The target is a SnoaL-like protein from Ilumatobacter fluminis. Its binding site is formed mainly by two helical stretches, together with neighboring strands and loops. The binder is a nanobody (VHH) of 115 residues, numbered sequentially rather than by an antibody scheme.

Target sequence: MGDDTTTIDAAELDARCARFFQYSAAHAWDALANLCSPDTVFAQNGHDTDLAGLLAMVDGLTSSGIEYSYSNVRRVVAPEARTVVEQHHVILRRGDGVEATPDACIVMQFDEDGAITRVEEYLDTAALAPLFA

Starting nanobody: QVQLVESGGALVQPGGSLRLSCAASGFTGRPLLMRWYRQAPGKEREWVAGMLVPLHVTSYEDSVKGRFTISRDDARNTVYLQMNSLKPEDTAVYYCNVYARRDYWGQGTQVTVSS

Here is the predicted structure of the unmutated complex.
Amino acid sequence: MGDDTTTIDAAELDARCARFFQYSAAHAWDALANLCSPDTVFAQNGHDTDLAGLLAMVDGLTSSGIEYSYSNVRRVVAPEARTVVEQHHVILRRGDGVEATPDACIVMQFDEDGAITRVEEYLDTAALAPLFA
Amino acid sequence: QVQLVESGGALVQPGGSLRLSCAASGFTGRPLLMRWYRQAPGKEREWVAGMLVPLHVTSYEDSVKGRFTISRDDARNTVYLQMNSLKPEDTAVYYCNVYARRDYWGQGTQVTVSS
Repeated sequence: MGDDTTTIDAAELDARCARFFQYSAAHAWDALANLCSPDTVFAQNGHDTDLAGLLAMVDGLTSSGIEYSYSNVRRVVAPEARTVVEQHHVILRRGDGVEATPDACIVMQFDEDGAITRVEEYLDTAALAPLFA
Repeated sequence: QVQLVESGGALVQPGGSLRLSCAASGFTGRPLLMRWYRQAPGKEREWVAGMLVPLHVTSYEDSVKGRFTISRDDARNTVYLQMNSLKPEDTAVYYCNVYARRDYWGQGTQVTVSS
């Protein structure tokens, strides 16, 4: 007698990860927050913050004229660990036309109800060099 | 109106240390970049160090890496350049630069490293 009542399948975890980045790129922050548990941790290169910190970071970019989007998306799903790994390029374009395209690797973790509990980004900061010009 | 006020430039012996400050005010949003440049007599202005503010990423010109540290006091909207192990070739006017949709420049502060 199998116990088939509690596992969120790989396709749903994949879809939730995809929606997170879709909502981020669209600045649909209420929809993004609804994907997350109240205590979700956001990490970038080992520095933890919360949703308010993530929003402050994005606001700092966009209020300064940076537009961002994602490309070259690939995902690996480990449903038994409730984990998705996404690799993508972040395309950052400054209002004067300067562009940087760092690679990123994101480890996304979910609770048993499918809410995001952790979004851990490793970003290639050397690729940001054009933005310093 | 945007205002950048640099301070901390001085005459110092080789091997000494200085801390430069740049107080930025008048921005309606957060700066994207806060940077230090320097210009020695008869030379082109060169980039020294920078901070990409929203991402907390810093970068340094090779000749100052390991000796200079850029940092920021968010509460005071002030950027610092800690300069250690100073050399005569560090002698220059140091300029604060802030990019927030366009470049803003301070008036500069003189650093002289001489025995």

Every structure and binding effect described here is a computed prediction, not a measurement.

At the start, the nanobody's CDR1 loop reaches target Ser64, Ile66, Arg94 and the chain end from Leu131 to Ala133. CDR2 lies against both helical stretches, including target Met57, Leu61, Leu128 and Phe132, while CDR3 meets target Ser63, Ser64 and Arg94. Each variant is made from the best design so far, called the current lead, and compared with it.

## S59E+Y99W

Q: What does S59E+Y99W, an acid in CDR2 and a larger ring in CDR3, do to the design?

A: It scores about level with the starting design, which remains the current lead. Binder Glu59 rests on target Phe132 as the serine does. Trp99 keeps the tyrosine's contact with target Arg94, adds Ile66 and Asp96, and hydrogen-bonds to the Ser64 backbone. Binder Arg30 and Leu32 lose contacts in that same area, so gains and losses may cancel.

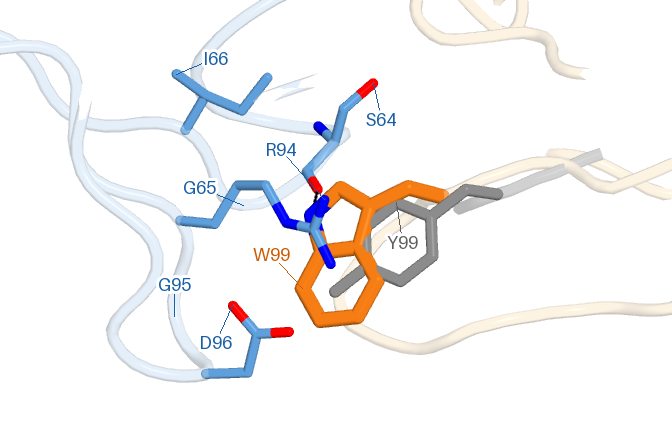
Y99W near target Ser64, Ile66, Arg94 and Asp96, with the old side chain gray, the new one orange and target residues blue. The close-ups each come from a single predicted structure, whose polar contacts are dashed; a bond that most other predictions lack is treated as absent in the text.

## L55V+V57F

Q: How does L55V+V57F, shrinking one CDR2 side chain and enlarging another, fare?

A: It scores far below the current lead and is dropped. In the lead, binder Leu55 touches target Met57 and Leu61, and binder Val57 sits among target Thr125, Leu128 and Phe132. The variant has no reliably modelled binding arrangement, so its contacts cannot show which replacement is responsible.

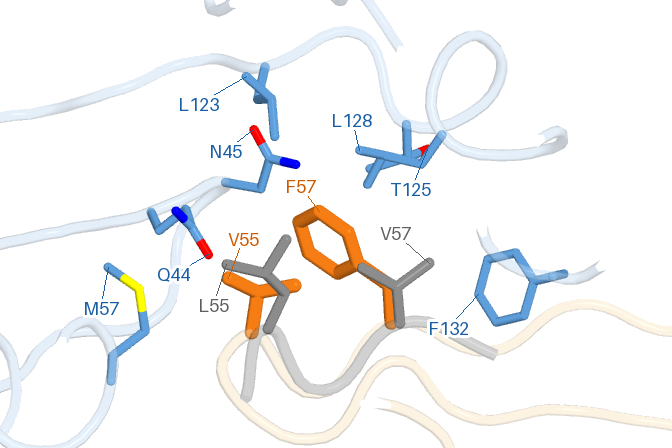
L55V+V57F beside target Met57, Thr125, Leu128 and Phe132.

## L33T+P54M

Q: What happens with L33T+P54M, which alters both CDR1 and CDR2?

A: The calculation strongly disfavors it, and the lead stands. Binder Leu33 normally covers target Leu131 and Phe132, while binder Pro54 lies on target Met57, Gly60 and Leu61. The altered nanobody cannot be placed with confidence. Threonine may offer too little nonpolar surface, or removing proline may loosen CDR2.

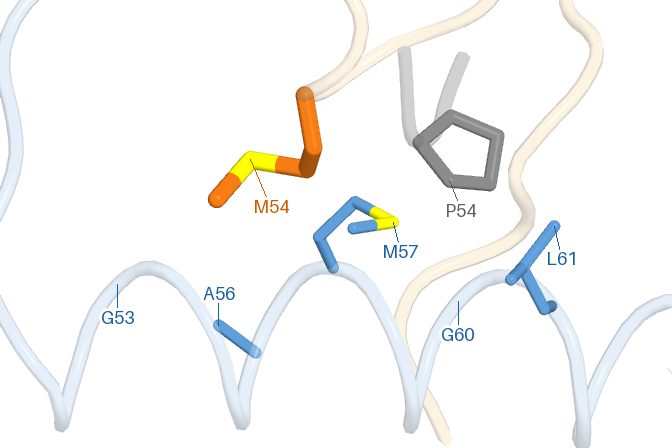
P54M beside target Met57, Gly60 and Leu61.

## G29S

Q: Does G29S, adding a small polar side chain to CDR1, make a difference?

A: It is predicted to be harmless but no real gain, and is not kept. Binder Gly29 has no stable contact, and serine only grazes target Ser63, apparently too little to matter in this design.

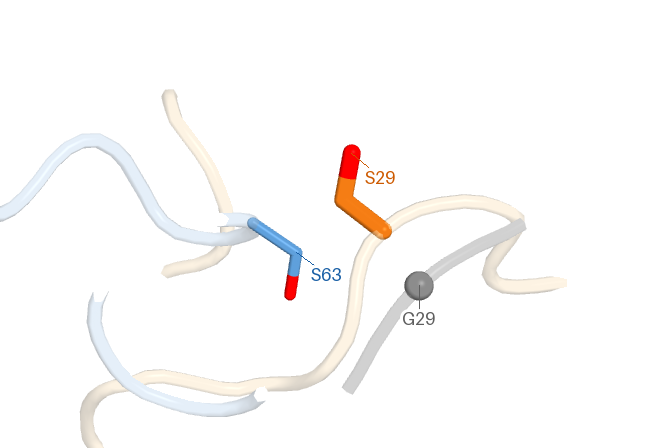
G29S next to target Ser63.

## L32F+H56R

Q: How does the design respond to L32F+H56R, a ring in CDR1 and an arginine in CDR2?

A: The variant scores above the current lead and takes its place. Binder Leu32 touches target Ser64, Ile66 and Arg94; Phe32 trades Arg94 for Leu61 and Leu131 and adds a backbone hydrogen bond to Ser64. Binder Arg56 just brushes target His47, where the original histidine has no lasting contact. The ring's reach across nonpolar residues of both helices is a plausible cause, but neither replacement is tested alone.

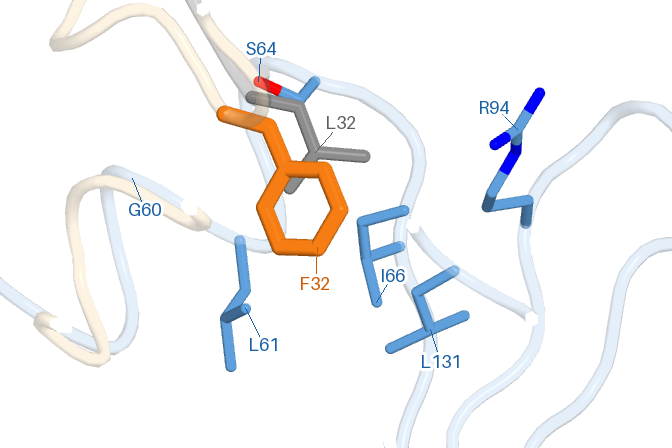
L32F among target Leu61, Ser64, Ile66, Arg94 and Leu131.

## L33P

Q: What follows from L33P, which puts a proline into CDR1?

A: It is predicted to be very harmful and is discarded. In the lead, binder Leu33 leans on target Phe132; with proline, no dependable complex emerges. Proline removes a backbone NH and restricts the chain, so it may distort the loop as well as shorten the side chain.

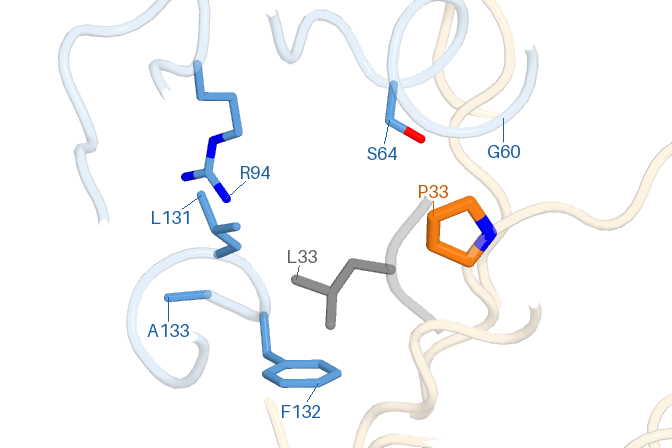
L33P near target Leu131, Phe132 and Ala133.

## P31S+M51I

Q: Where does P31S+M51I, with one replacement each in CDR1 and CDR2, land?

A: It comes out roughly even with the current lead, which stays. Binder Pro31 only skims target Ser64, whereas Ser31 makes a backbone hydrogen bond to it. However, binder Phe32 loses its own bond to Ser64 and its packing against Leu61 and Ile66, which suggests a trade. Binder position 51 hardly reaches target Phe132 with either side chain.

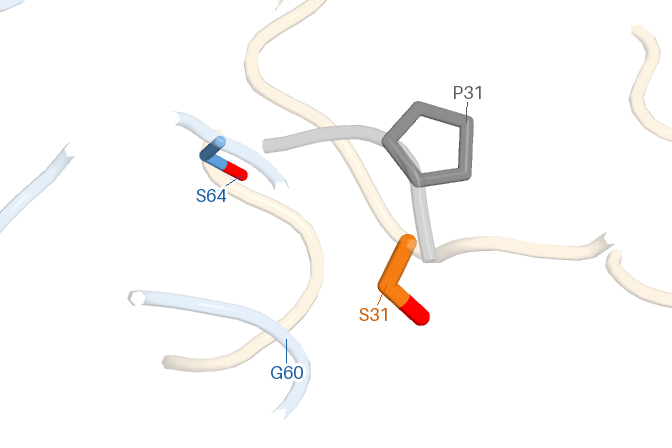
P31S beside target Gly60 and Ser64.

## L55F

Q: What is the effect of L55F, exchanging a CDR2 leucine for an aromatic residue?

A: It is strongly favored by the calculation and becomes the current lead. Binder Leu55 rests on target Met57, while Phe55 reaches target Leu92 and Leu123 on the strands and Leu128 on a helix. The larger, flat ring probably fills a hydrophobic recess that leucine cannot, shielding more nonpolar surface from water. As the only replacement, it earns the credit.

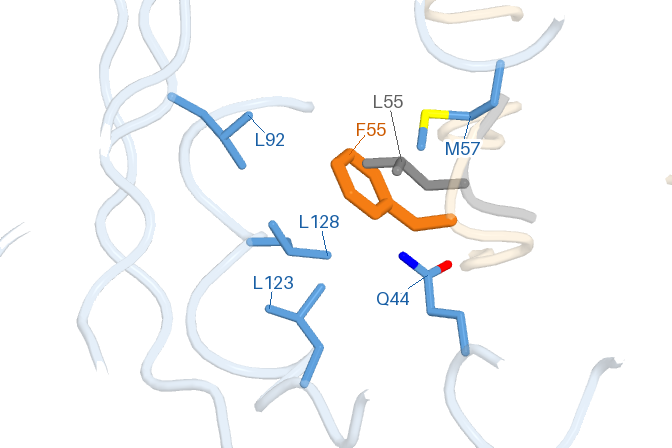
L55F with target Met57, Leu92, Leu123 and Leu128.

## L33I+R35Q

Q: How does L33I+R35Q, reshaping one CDR1 side chain and neutralizing another, compare?

A: It scores below the current lead and is set aside. Binder Ile33 keeps the leucine's contact with target Phe132 and adds Ile66 and Leu131. Binder Gln35 removes a positive charge near target Arg94, but merely packs against Phe132, where arginine hydrogen-bonds to the backbone of Phe132 and Ala133. Those bonds, along with packing lost elsewhere, may outweigh the relief from repulsion, though the two replacements cannot be separated.

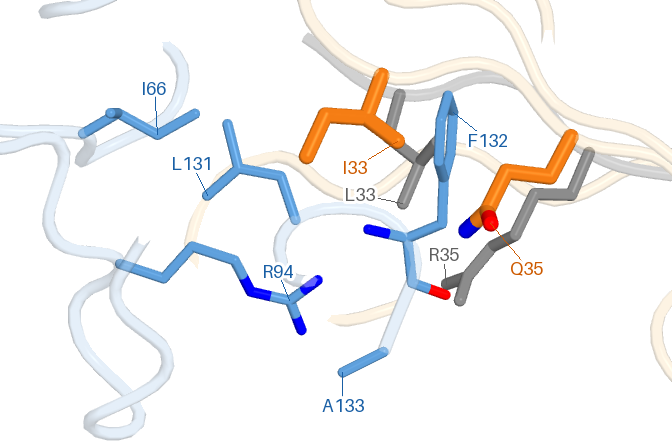
L33I+R35Q near target Ile66, Arg94, Leu131, Phe132 and Ala133.

## Y99K

Q: What comes of Y99K, a lysine for a CDR3 tyrosine?

A: The replacement is predicted to be harmful, so tyrosine stays. Binder Tyr99 lies against target Arg94 and Asp96. Lysine still touches Arg94 but loses Asp96, and it sets a positive charge beside the arginine. A neutral ring likely suits this neighbor better.

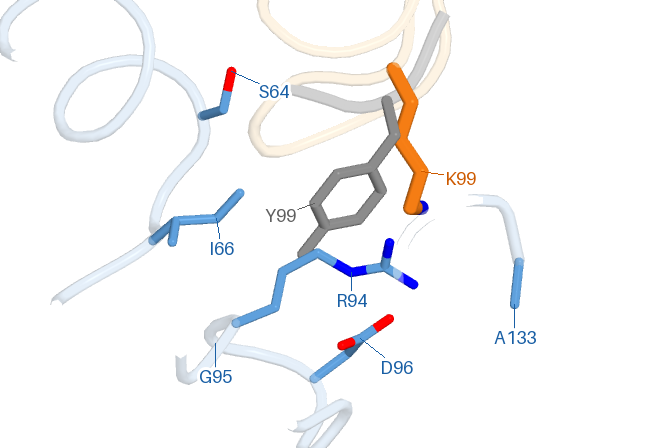
Y99K beside target Arg94, Gly95 and Asp96.

## P31D+Y99A

Q: And what of P31D+Y99A, with an acid in CDR1 and a small residue in CDR3?

A: This pair scores far below the current lead and is not retained. Binder Ala99 gives up the tyrosine's packing against target Arg94 and Asp96 and scarcely reaches Ser64. Binder position 31 shifts from a faint contact with target Ser64 to faint ones with Ala56 and Gly60. Losing the ring fits the lysine result, but the aspartate may also contribute.

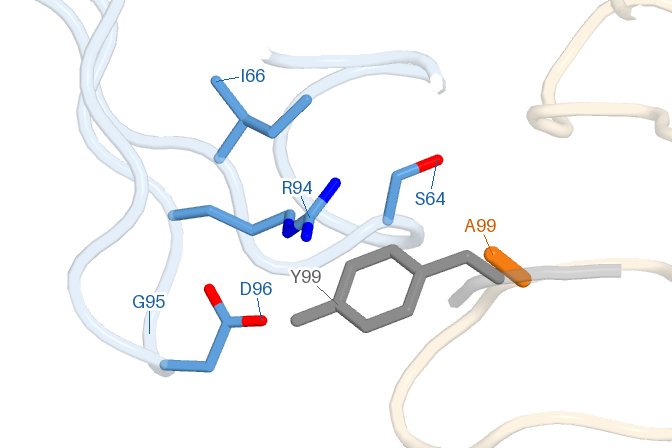
Y99A near target Ser64, Arg94 and Asp96.

## G29S+A100G

Q: What does G29S+A100G, removing a glycine from CDR1 and adding one to CDR3, produce?

A: It is predicted to be helpful, and both replacements enter the current lead. Binder Gly29 only brushes target Asp59 and Ser63, while Ser29 hydrogen-bonds to both. Binder Gly100 gives up most of the alanine's contact with target Ser64. Since G29S alone makes little difference in the starting design, its new bonds may depend on Gly100 or on the replacements adopted in between.

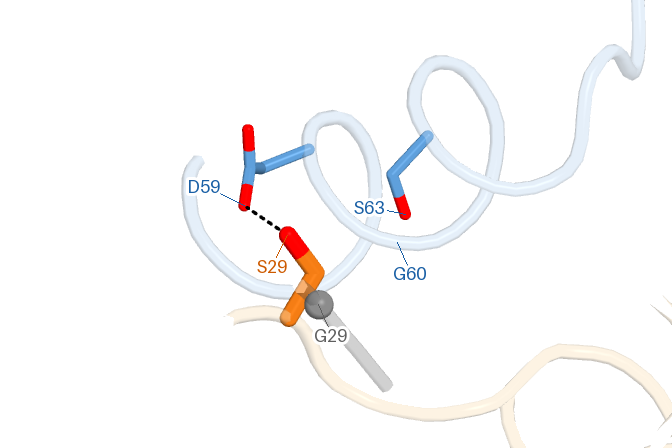
G29S beside target Asp59, Gly60 and Ser63.

## S29G+F55L

Q: What happens when S29G+F55L restores two starting residues?

A: The calculation strongly disfavors the variant, leaving the lead unchanged. Binder Gly29 loses the hydrogen bonds to target Asp59 and Ser63. Binder Leu55 touches target Gln44 instead of Leu92, Leu123 and Leu128. A polar attachment and a hydrophobic one thus appear to go together.

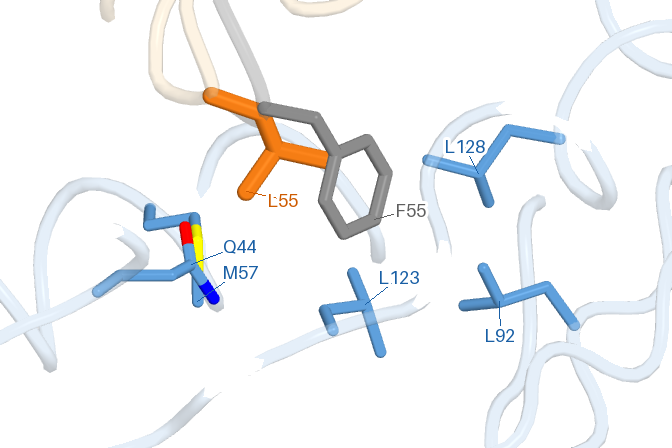
F55L with target Gln44, Leu92, Leu123 and Leu128.

## S29D+S59L

Q: How does S29D+S59L, an acid in CDR1 and a leucine in CDR2, turn out?

A: It scores below the current lead and is dropped. Binder Asp29 loses the serine's hydrogen bonds and only grazes target Ser63, perhaps because target Asp59 repels it. Binder Leu59 meets target Phe132 just as serine does. The contacts point toward position 29 without proving it responsible.

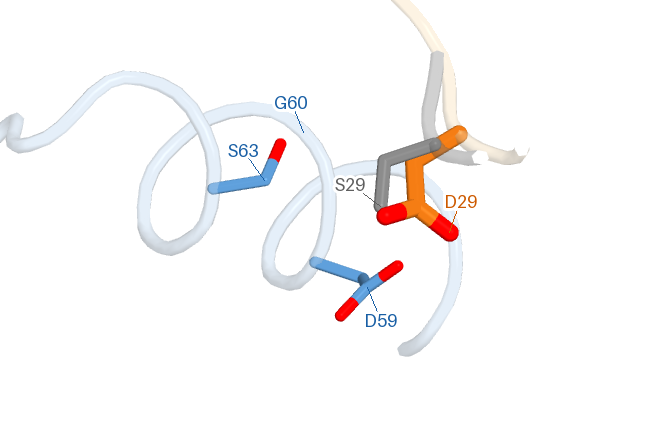
S29D near target Asp59 and Ser63.

## F55N

Q: What does F55N, placing a polar amide in CDR2, do?

A: It is predicted to be very harmful, and phenylalanine stays. Binder Asn55 hydrogen-bonds to target Gln44 but abandons Leu92, Leu123 and Leu128. That bond seems poor compensation for a buried ring, since both amides could also bond to water.

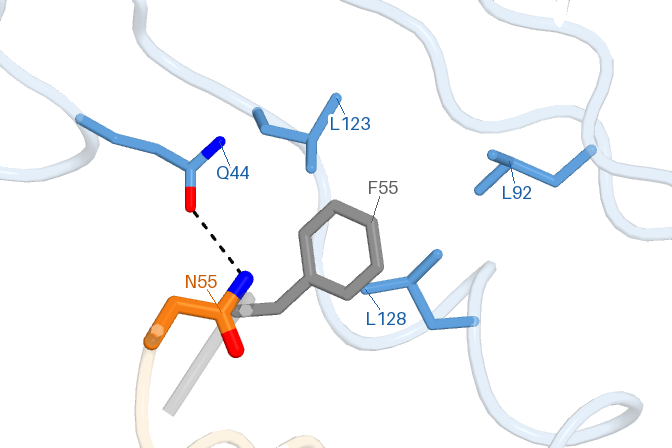
F55N among target Gln44, Leu92, Leu123 and Leu128.

## F55L

Q: How does F55L fare on its own?

A: It is disfavored by the calculation and is not kept. Binder Leu55 settles against target Gln44 and Met57, away from the leucines that the ring reaches, so being hydrophobic is apparently not enough. The drop is smaller than with S29G+F55L, which suggests that binder Ser29 makes its own contribution here.

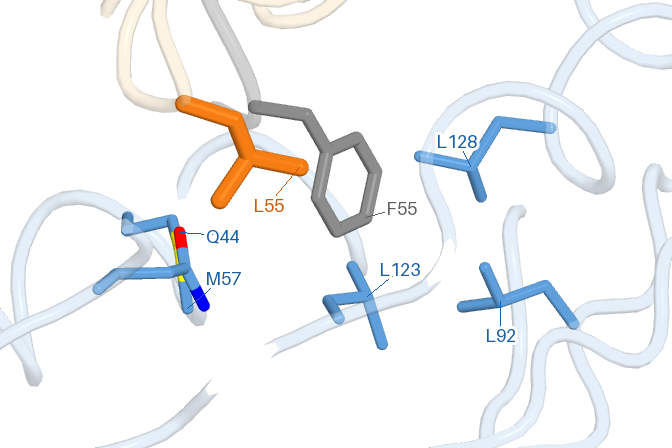
F55L beside target Gln44, Met57, Leu92, Leu123 and Leu128.

## The final design and what the target wants

The best design overall is the lead formed by G29S+A100G. It carries G29S+L32F+L55F+H56R+A100G, scores far above the start, and has a confidently predicted interface.

Final nanobody: QVQLVESGGALVQPGGSLRLSCAASGFTSRPFLMRWYRQAPGKEREWVAGMLVPFRVTSYEDSVKGRFTISRDDARNTVYLQMNSLKPEDTAVYYCNVYGRRDYWGQGTQVTVSS

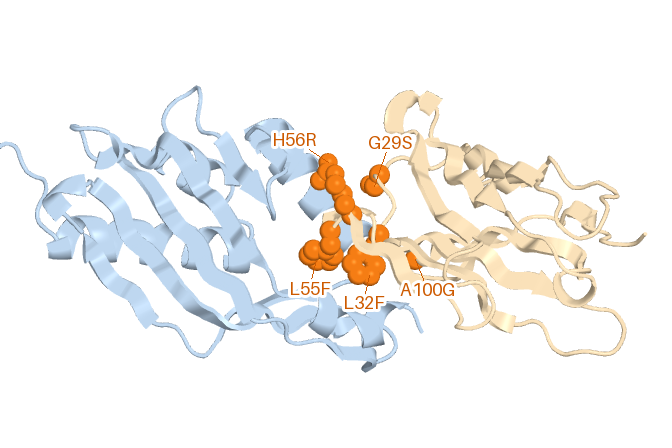
The whole final complex, with the target pale blue, the binder pale orange and side chains that differ from the start as orange spheres.

The predictions most clearly favor a large aromatic side chain at binder position 55, against target Leu92, Leu123 and Leu128. Nonpolar residues carry the surrounding interface: binder Phe32 meets target Leu61 and Ile66, binder Pro54 meets target Met57, and binder Leu33, Leu52 and Val57 gather around target Phe132.

At the polar parts of the site, they favor an aromatic ring at binder position 99 beside target Arg94. They also favor serine at binder position 29, bonding to target Asp59 and Ser63, at least alongside the other final replacements. Binder Arg35 and Arg101 hydrogen-bond to the target backbone, and Arg35 seems worth keeping despite the like charge nearby.

The calculation disfavors leucine or asparagine at binder position 55, proline at 33 and lysine at 99. Less certainly, because they appear only in pairs, it also argues against an acid at 29, alanine at 99, threonine at 33 and bulkier residues at 54 or 57.